# Reading a minibinder's interface with a pyridoxamine 5'-phosphate oxidase family protein

The starting design is a helical, 72-residue minibinder modelled against a pyridoxamine 5'-phosphate oxidase family protein from Actinomycetes. None of these binders has been made or tested; structures and binding effects alike are predictions.

Target: MSADADTTTGNAEITEQDVRNKLTGILATTSIDLATSKDGVNWCSSAFFAHLDDDPFRLTLILESGGRTLEALRANPNVGIKVVSGGFTDPFAQGLATVEVRDPADREETFQALVQKEPMIEPFFATPVEALLVHVDWWRVTHVGAGWLPGRRLDRVSA

Starting design: MTEKEAQIRLVYALYRYAVKKGILNENDEFGRAFLRYLLKAVKDNDPKGLRIIRTLADIFFDIDDEEFIKFF

Computed backbone of the complex, before any changes:
Amino acid sequence: MSADADTTTGNAEITEQDVRNKLTGILATTSIDLATSKDGVNWCSSAFFAHLDDDPFRLTLILESGGRTLEALRANPNVGIKVVSGGFTDPFAQGLATVEVRDPADREETFQALVQKEPMIEPFFATPVEALLVHVDWWRVTHVGAGWLPGRRLDRVSA
Amino acid sequence: MTEKEAQIRLVYALYRYAVKKGILNENDEFGRAFLRYLLKAVKDNDPKGLRIIRTLADIFFDIDDEEFIKFF
């Protein structure tokens, strides 16, 4: 048993690798939910996303230049994130992240990752959009159907 | 109106709005394939396609909900 193994009773067999594997499966779904905040006013929205370099803490997405979500993130880069892979008993992940608007010279990586994951979104690149990096600080992975209650935490650094 | 009828209406609204905004072109096969894929997802209750429909709706409401609703 590793030094970082969960010491609570009942779920000693869930390893960090098990949580990483579950998260990878969750992140195969097409969309991410974003919870933004600007001056105490919150907004919730969804976006298509991908993760980069097989790293579940490095996500990328596009947002419409005129949308409420990007306006909020330019003012406050902190974002709550959630990815739902199915129904109530299917796994889902929640977390906190910060965003960075990509320079135009670097947008192609985002576009390629998104189109590789879901080809149907390619036409959206022809409208005014910005590409963003999402730097995830931590995830909490919950799977009601497998009895993962409470959810299991993964932190970007030493996770 | 049934849930299926509402979902089909939403798919057509998404399509027509995307065409109006220049995202899709009604005169090419990609645009027609886009519409067919989403309609089939509604017919088959395909969870991946239904999530794409919801995500697109969220995107369009995030930009300009007053214009988007006119396409219903």

The binder's third helix runs across target S31, S46 and F48 and ends beside target W43, R68 and T69. Its second helix and the preceding loop cover target M120, P123 and F124. Below, residues belong to the binder unless marked as the target's. Each mutant is built on the baseline, the best design so far, and compared with it.

## I23→A + D62→Y

Problem: What follows from shrinking a loop residue and making a helix 3 aspartate aromatic?

Solution: The mutant is predicted to bind worse and is dropped. I23 rests against target P123, F124 and T127, while D62 hydrogen-bonds to target W43, R68 and T69. Either substitution could disturb these contacts, but the mutant cannot be placed reliably.

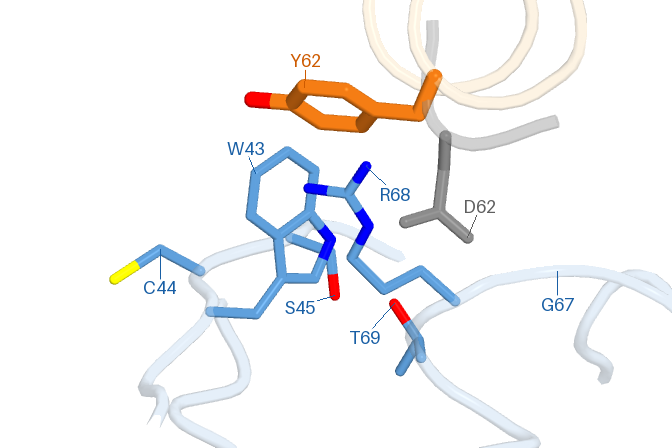
D62→Y near target W43, R68 and T69, with the old side chain gray, the new one orange and target residues blue. Here and below, any dashes link polar atoms that lie close in one sampled model; the text counts only contacts that most of the models share.

## T55→K + D58→W + D62→W

Problem: How does helix 3 fare with three larger side chains?

Solution: It comes out behind in the prediction, so the baseline stays. T55 and D58 hydrogen-bond to target S31 and S46, respectively. Bulkier residues may crowd these sites and that of D62, though no dependable pose confirms it.

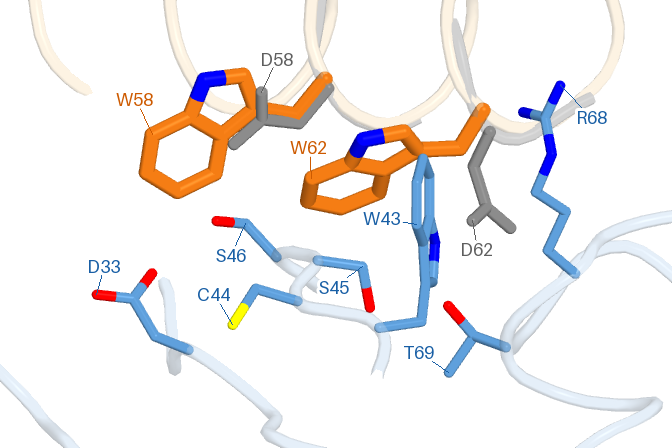
D62→W + D58→W laid onto the earlier pose, near target W43, S46 and T69.

## F61→E

Problem: What if a helix 3 ring becomes an acid?

Solution: This is computed to be unfavorable, and F61 stays. It bonds to target R68 through its backbone, which glutamate also has. The mutant's placement is uncertain, and the contacts leave the result unexplained.

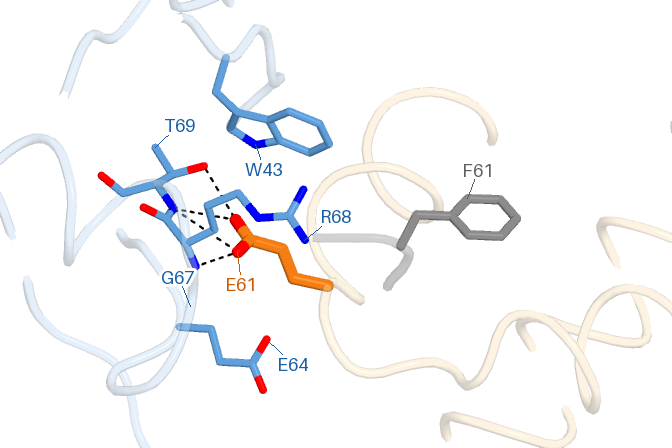
F61→E near target E64 and R68.

## I63→V

Problem: Does one carbon matter at the end of helix 3?

Solution: Removing it is predicted to be harmless, but without a gain I63 stays. Both side chains lean on target E64, suggesting the extra carbon adds little.

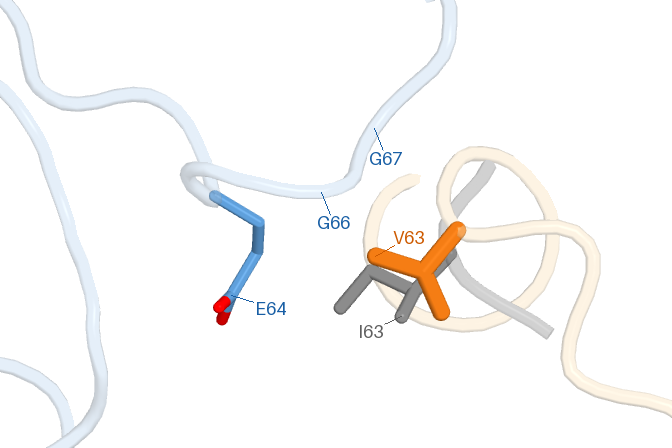
I63→V near target E64, G66 and G67.

## F30→I + I63→H

Problem: What about removing a ring from helix 2 and adding a polar one to helix 3?

Solution: Predicted binding hardly moves, and neither is kept. F30 covers target M120 and P123, whereas I30 only grazes the proline. H63 adds a hydrogen bond to target E64. These effects may cancel, or both may be small.

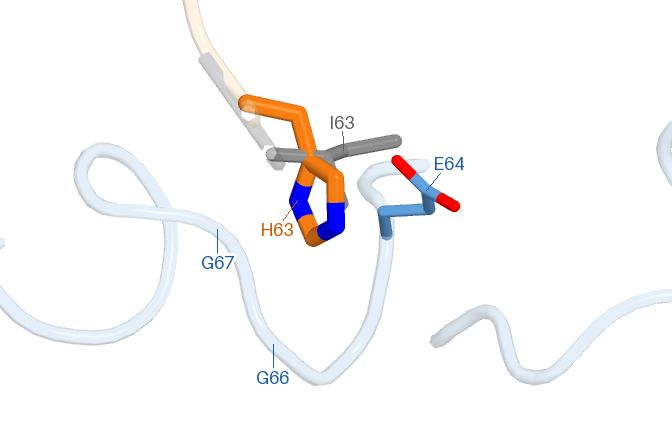
I63→H near target E64 and G66.

## I23→Q + R51→K

Problem: What happens with an amide in the loop and a different basic residue in helix 3?

Solution: The pair comes out ahead in the prediction and enters the baseline. Q23 gives up isoleucine's contact with target P123 but hydrogen-bonds to target E64 and T127. K51 keeps arginine's bond to the backbone of target V84. The new polar contacts plausibly help, though neither substitution is tried alone.

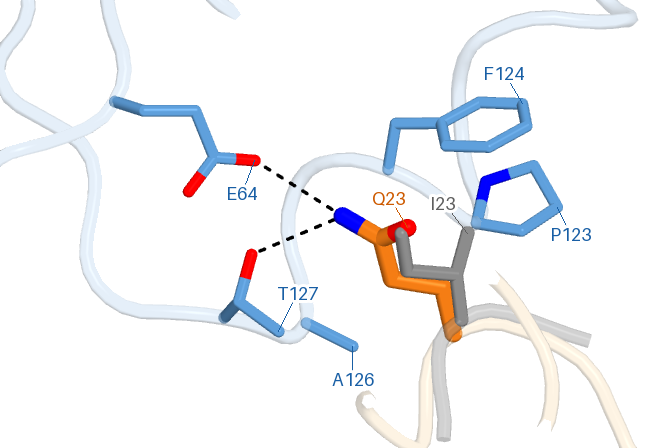
I23→Q near target E64, F124 and T127.

## K21→R

Problem: Does it matter which positive side chain helix 1 carries here?

Solution: Arginine is predicted to bind far better and is carried forward. It preserves lysine's salt bridge with target E64 and adds a hydrogen bond to target T127. Its broad guanidinium group may serve both partners more readily than a single amine.

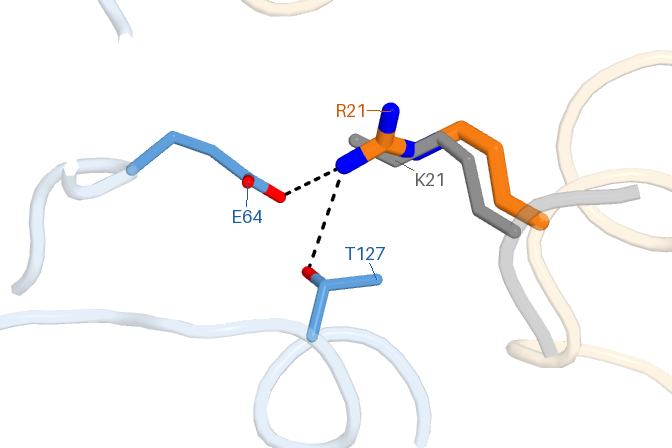
K21→R near target E64 and T127.

## A33→K + I63→V

Problem: What comes of adding charge to helix 2 while trimming position 63?

Solution: The computed effect is neutral, so the baseline stands. Neither A33 nor K33 steadily touches the target, and V63 still meets target E64. R21 loses its bond to target T127, so that bond alone probably does not explain arginine's advantage.

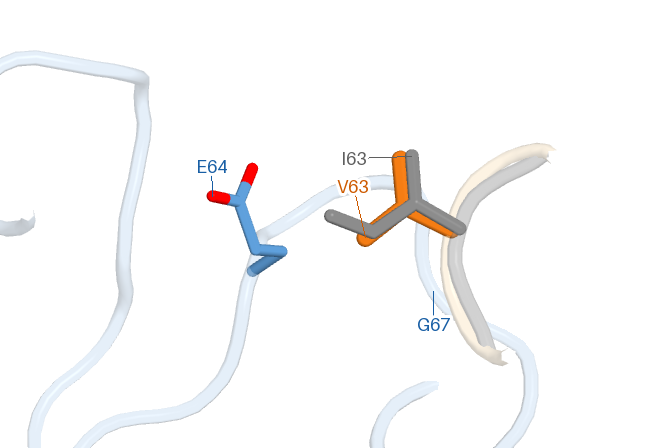
I63→V near target E64 and G67.

## Q23→L + T55→V + D62→W

Problem: How do hydrophobic replacements for three polar residues fare?

Solution: They are predicted to be very harmful and are discarded. No reliable pose emerges. Leucine and valine cannot make the side-chain hydrogen bonds of Q23 and T55, and tryptophan lacks the carboxylate of D62, so several polar attachments probably fail together.

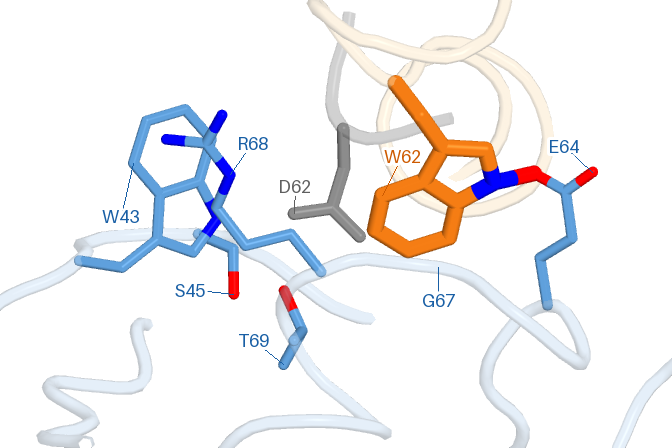
D62→W near target W43, R68 and T69.

## L14→I + F30→R + F34→Y

Problem: What if helix 1 takes an isoleucine while two helix 2 phenylalanines give way to more polar residues?

Solution: The combination is computed to be favorable and becomes the baseline. Y34 still lies against target M120 and now hydrogen-bonds to its backbone, which phenylalanine's ring cannot do. R30 lets go of target P123, and position 14 has no steady contact either way. L38 and I52 also settle against target M120. A better fit around that methionine is plausible, but the credit cannot be divided.

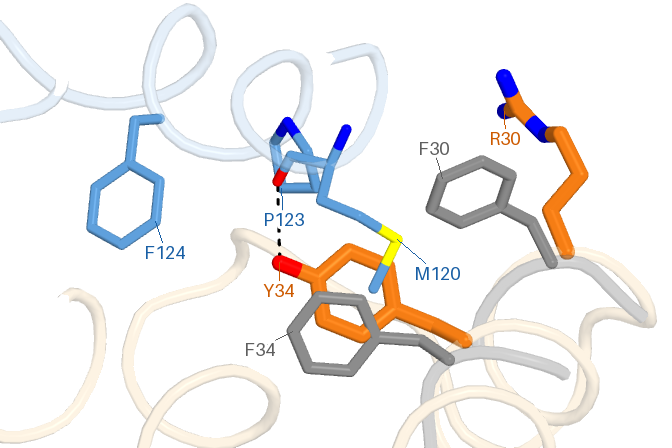
F34→Y + F30→R near target M120, P123 and F124.

## N25→D + I63→V

Problem: Does a loop acid alongside valine 63 change anything?

Solution: The prediction stays about level, and neither is adopted. Position 25 makes no lasting contact as amide or acid, and V63 remains against target E64. Bonds gained elsewhere, including Q23 to target E64, bring no evident benefit.

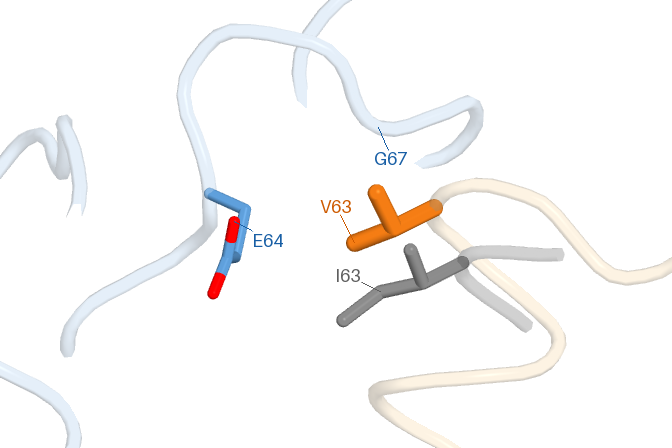
I63→V beside target E64 and G67.

## I63→V

Problem: How does valine alone behave on this baseline?

Solution: It is predicted to bind about equally well, so I63 remains. Either branched side chain reaches target E64.

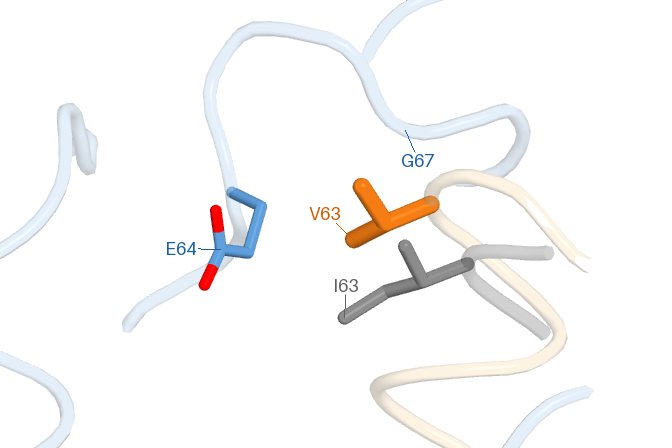
I63→V with target E64 and G67.

## Q23→I + Y34→F + K51→R

Problem: What happens when three positions return to their starting residues?

Solution: The mutant falls far behind in the prediction and is rejected. I23 cannot hydrogen-bond to target T127, nor F34 to the backbone of target M120. Both still touch the target, and R51 gains a bond to target T29, so the lost polar contacts are the likelier cause.

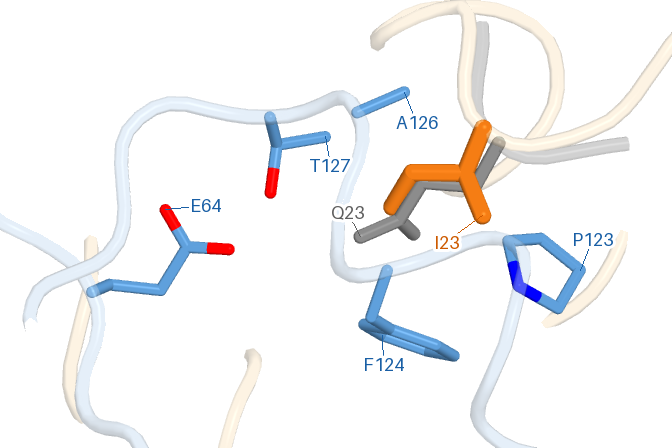
Q23→I near target P123, F124 and T127.

## D62→F

Problem: What does an aromatic residue at 62 do by itself?

Solution: It is computed to be strongly unfavorable, and D62 stays. The ring lies against target W43, S45 and S46 but forfeits hydrogen bonds to target W43 and T69. T55 and D58 also lose their bonds to the target serines, suggesting that bulk here disrupts the whole polar stretch.

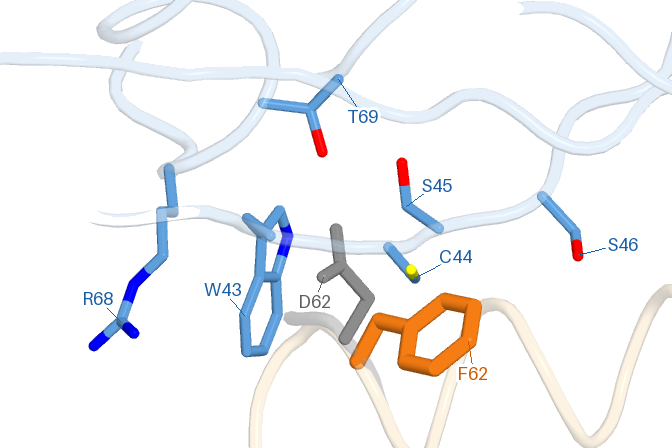
D62→F near target W43, S45, S46 and T69.

## A33→K + I63→V

Problem: How does this pair fare now that helix 2 has changed?

Solution: It is predicted to be harmless, offers no gain and is left out. K33, like alanine, finds no steady target partner, while V63 preserves the contact with target E64.

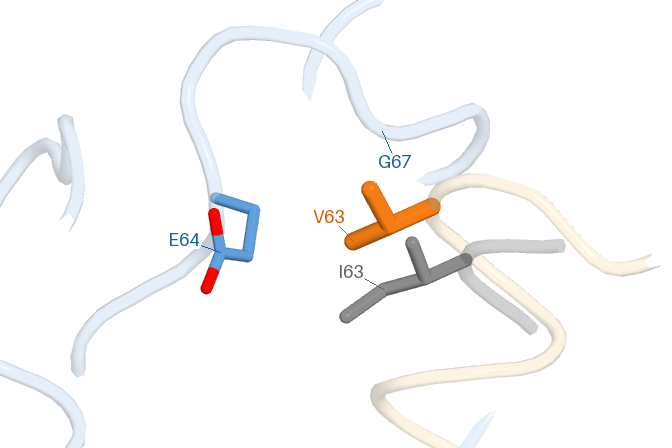
I63→V alongside target E64 and G67.

## I59→Y

Problem: What does a larger, hydroxyl-bearing ring do within helix 3?

Solution: Predicted binding is essentially unchanged, so I59 stays. Tyrosine keeps the contact with target F124 and trades target F48 for a hydrogen bond to target E64. Meanwhile T55 loses its bond to target S31, so gains and losses may balance.

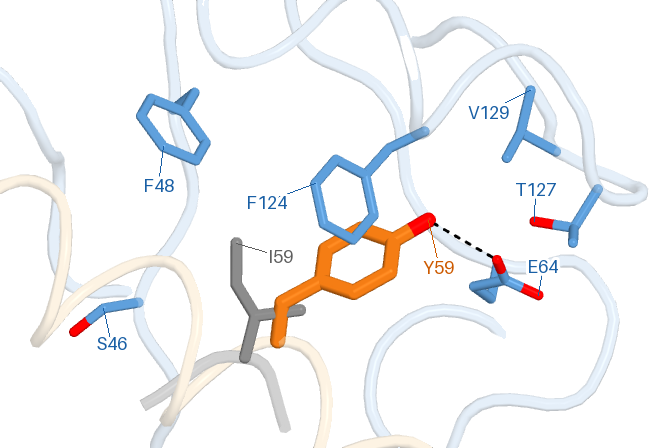
I59→Y near target F48, E64 and F124.

## L24→I + F60→L

Problem: What follows from exchanging hydrophobic residues in the loop and helix 3?

Solution: The mutant is predicted to bind much worse and is set aside. Position 24 shifts from target P123 to target F124, while L60 loses the hold that F60 has on that ring. Shape and reach seem to matter, although either substitution could be responsible.

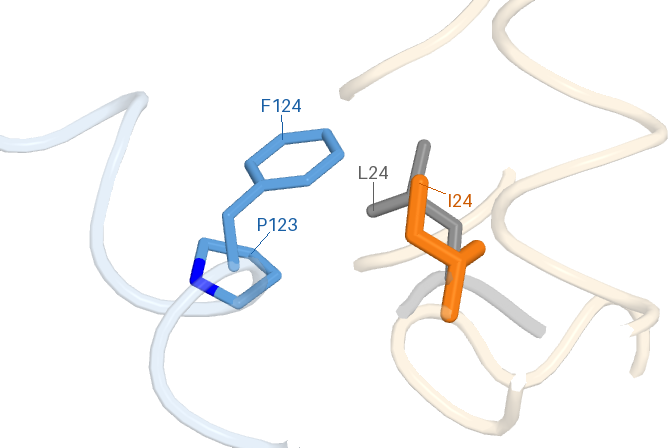
L24→I near target P123 and F124.

## R21→Y

Problem: What if the helix 1 arginine becomes tyrosine?

Solution: This is predicted to be very harmful, and R21 is retained. The salt bridge with target E64 disappears, and Y21 merely brushes target A126 and T127. Q23 also releases target T127, and K48 its salt bridge with target E118, suggesting that arginine helps position the wider interface.

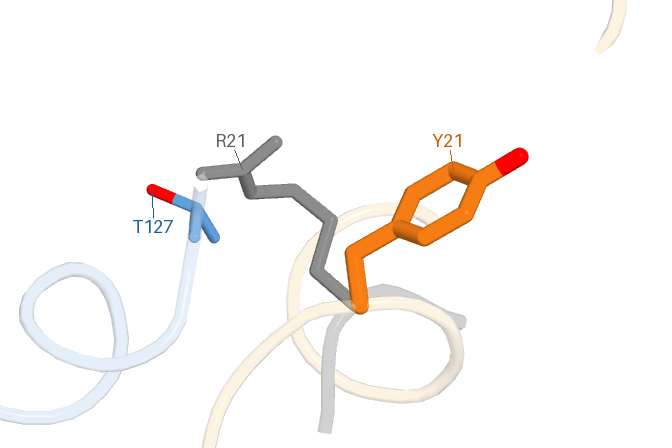
R21→Y near target T127, with the old binder laid onto the new pose.

## L38→F

Problem: How does helix 2 respond to a larger hydrophobic residue?

Solution: The mutant draws level in the prediction, so L38 stays. The side chain's contact moves from target M120 to target F124, apparently exchanging one nonpolar surface for a comparable one.

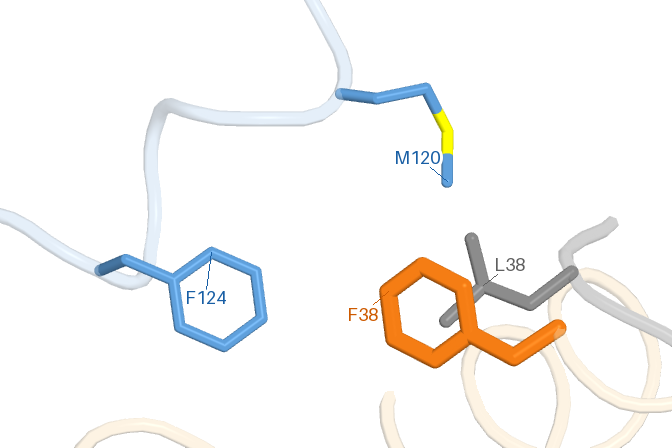
L38→F near target M120 and F124.

## The final design and what the target wants

The best design carries L14→I + K21→R + I23→Q + F30→R + F34→Y + R51→K. Its interface is confidently modelled, and it is predicted to bind far better than the start.

Final design: MTEKEAQIRLVYAIYRYAVKRGQLNENDERGRAYLRYLLKAVKDNDPKGLKIIRTLADIFFDIDDEEFIKFF

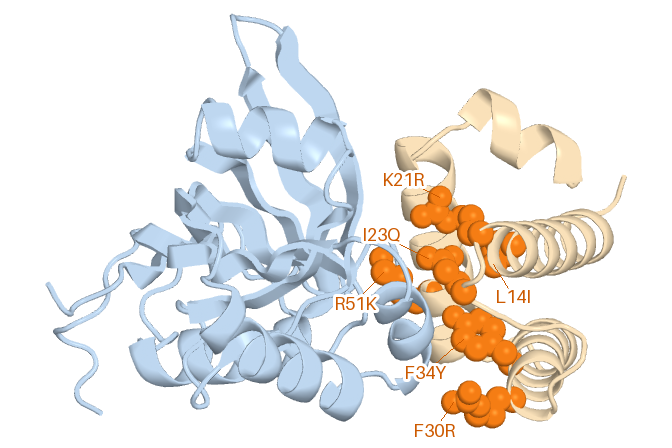
The final complex, with the target pale blue, the binder pale orange and side chains that differ from the start as orange spheres.

The predictions most clearly favor arginine at 21, paired with target E64, and aspartate at 62, bonded to target W43 and T69. Combined substitutions also support hydrogen-bonding side chains at Q23, Y34, T55 and D58, which meet target T127, the M120 backbone, S31 and S46.

Between these polar contacts, the favored design covers target F48, M120, P123 and F124 with hydrophobic residues, including L24, L56 and F60. Positions 33, 38, 59 and 63 tolerate the alternatives tried. The predictions argue against aromatics at 62, tyrosine at 21, glutamate at 61, reshaping L24 and F60 together, and trading the hydrogen-bonding side chains for hydrophobic ones.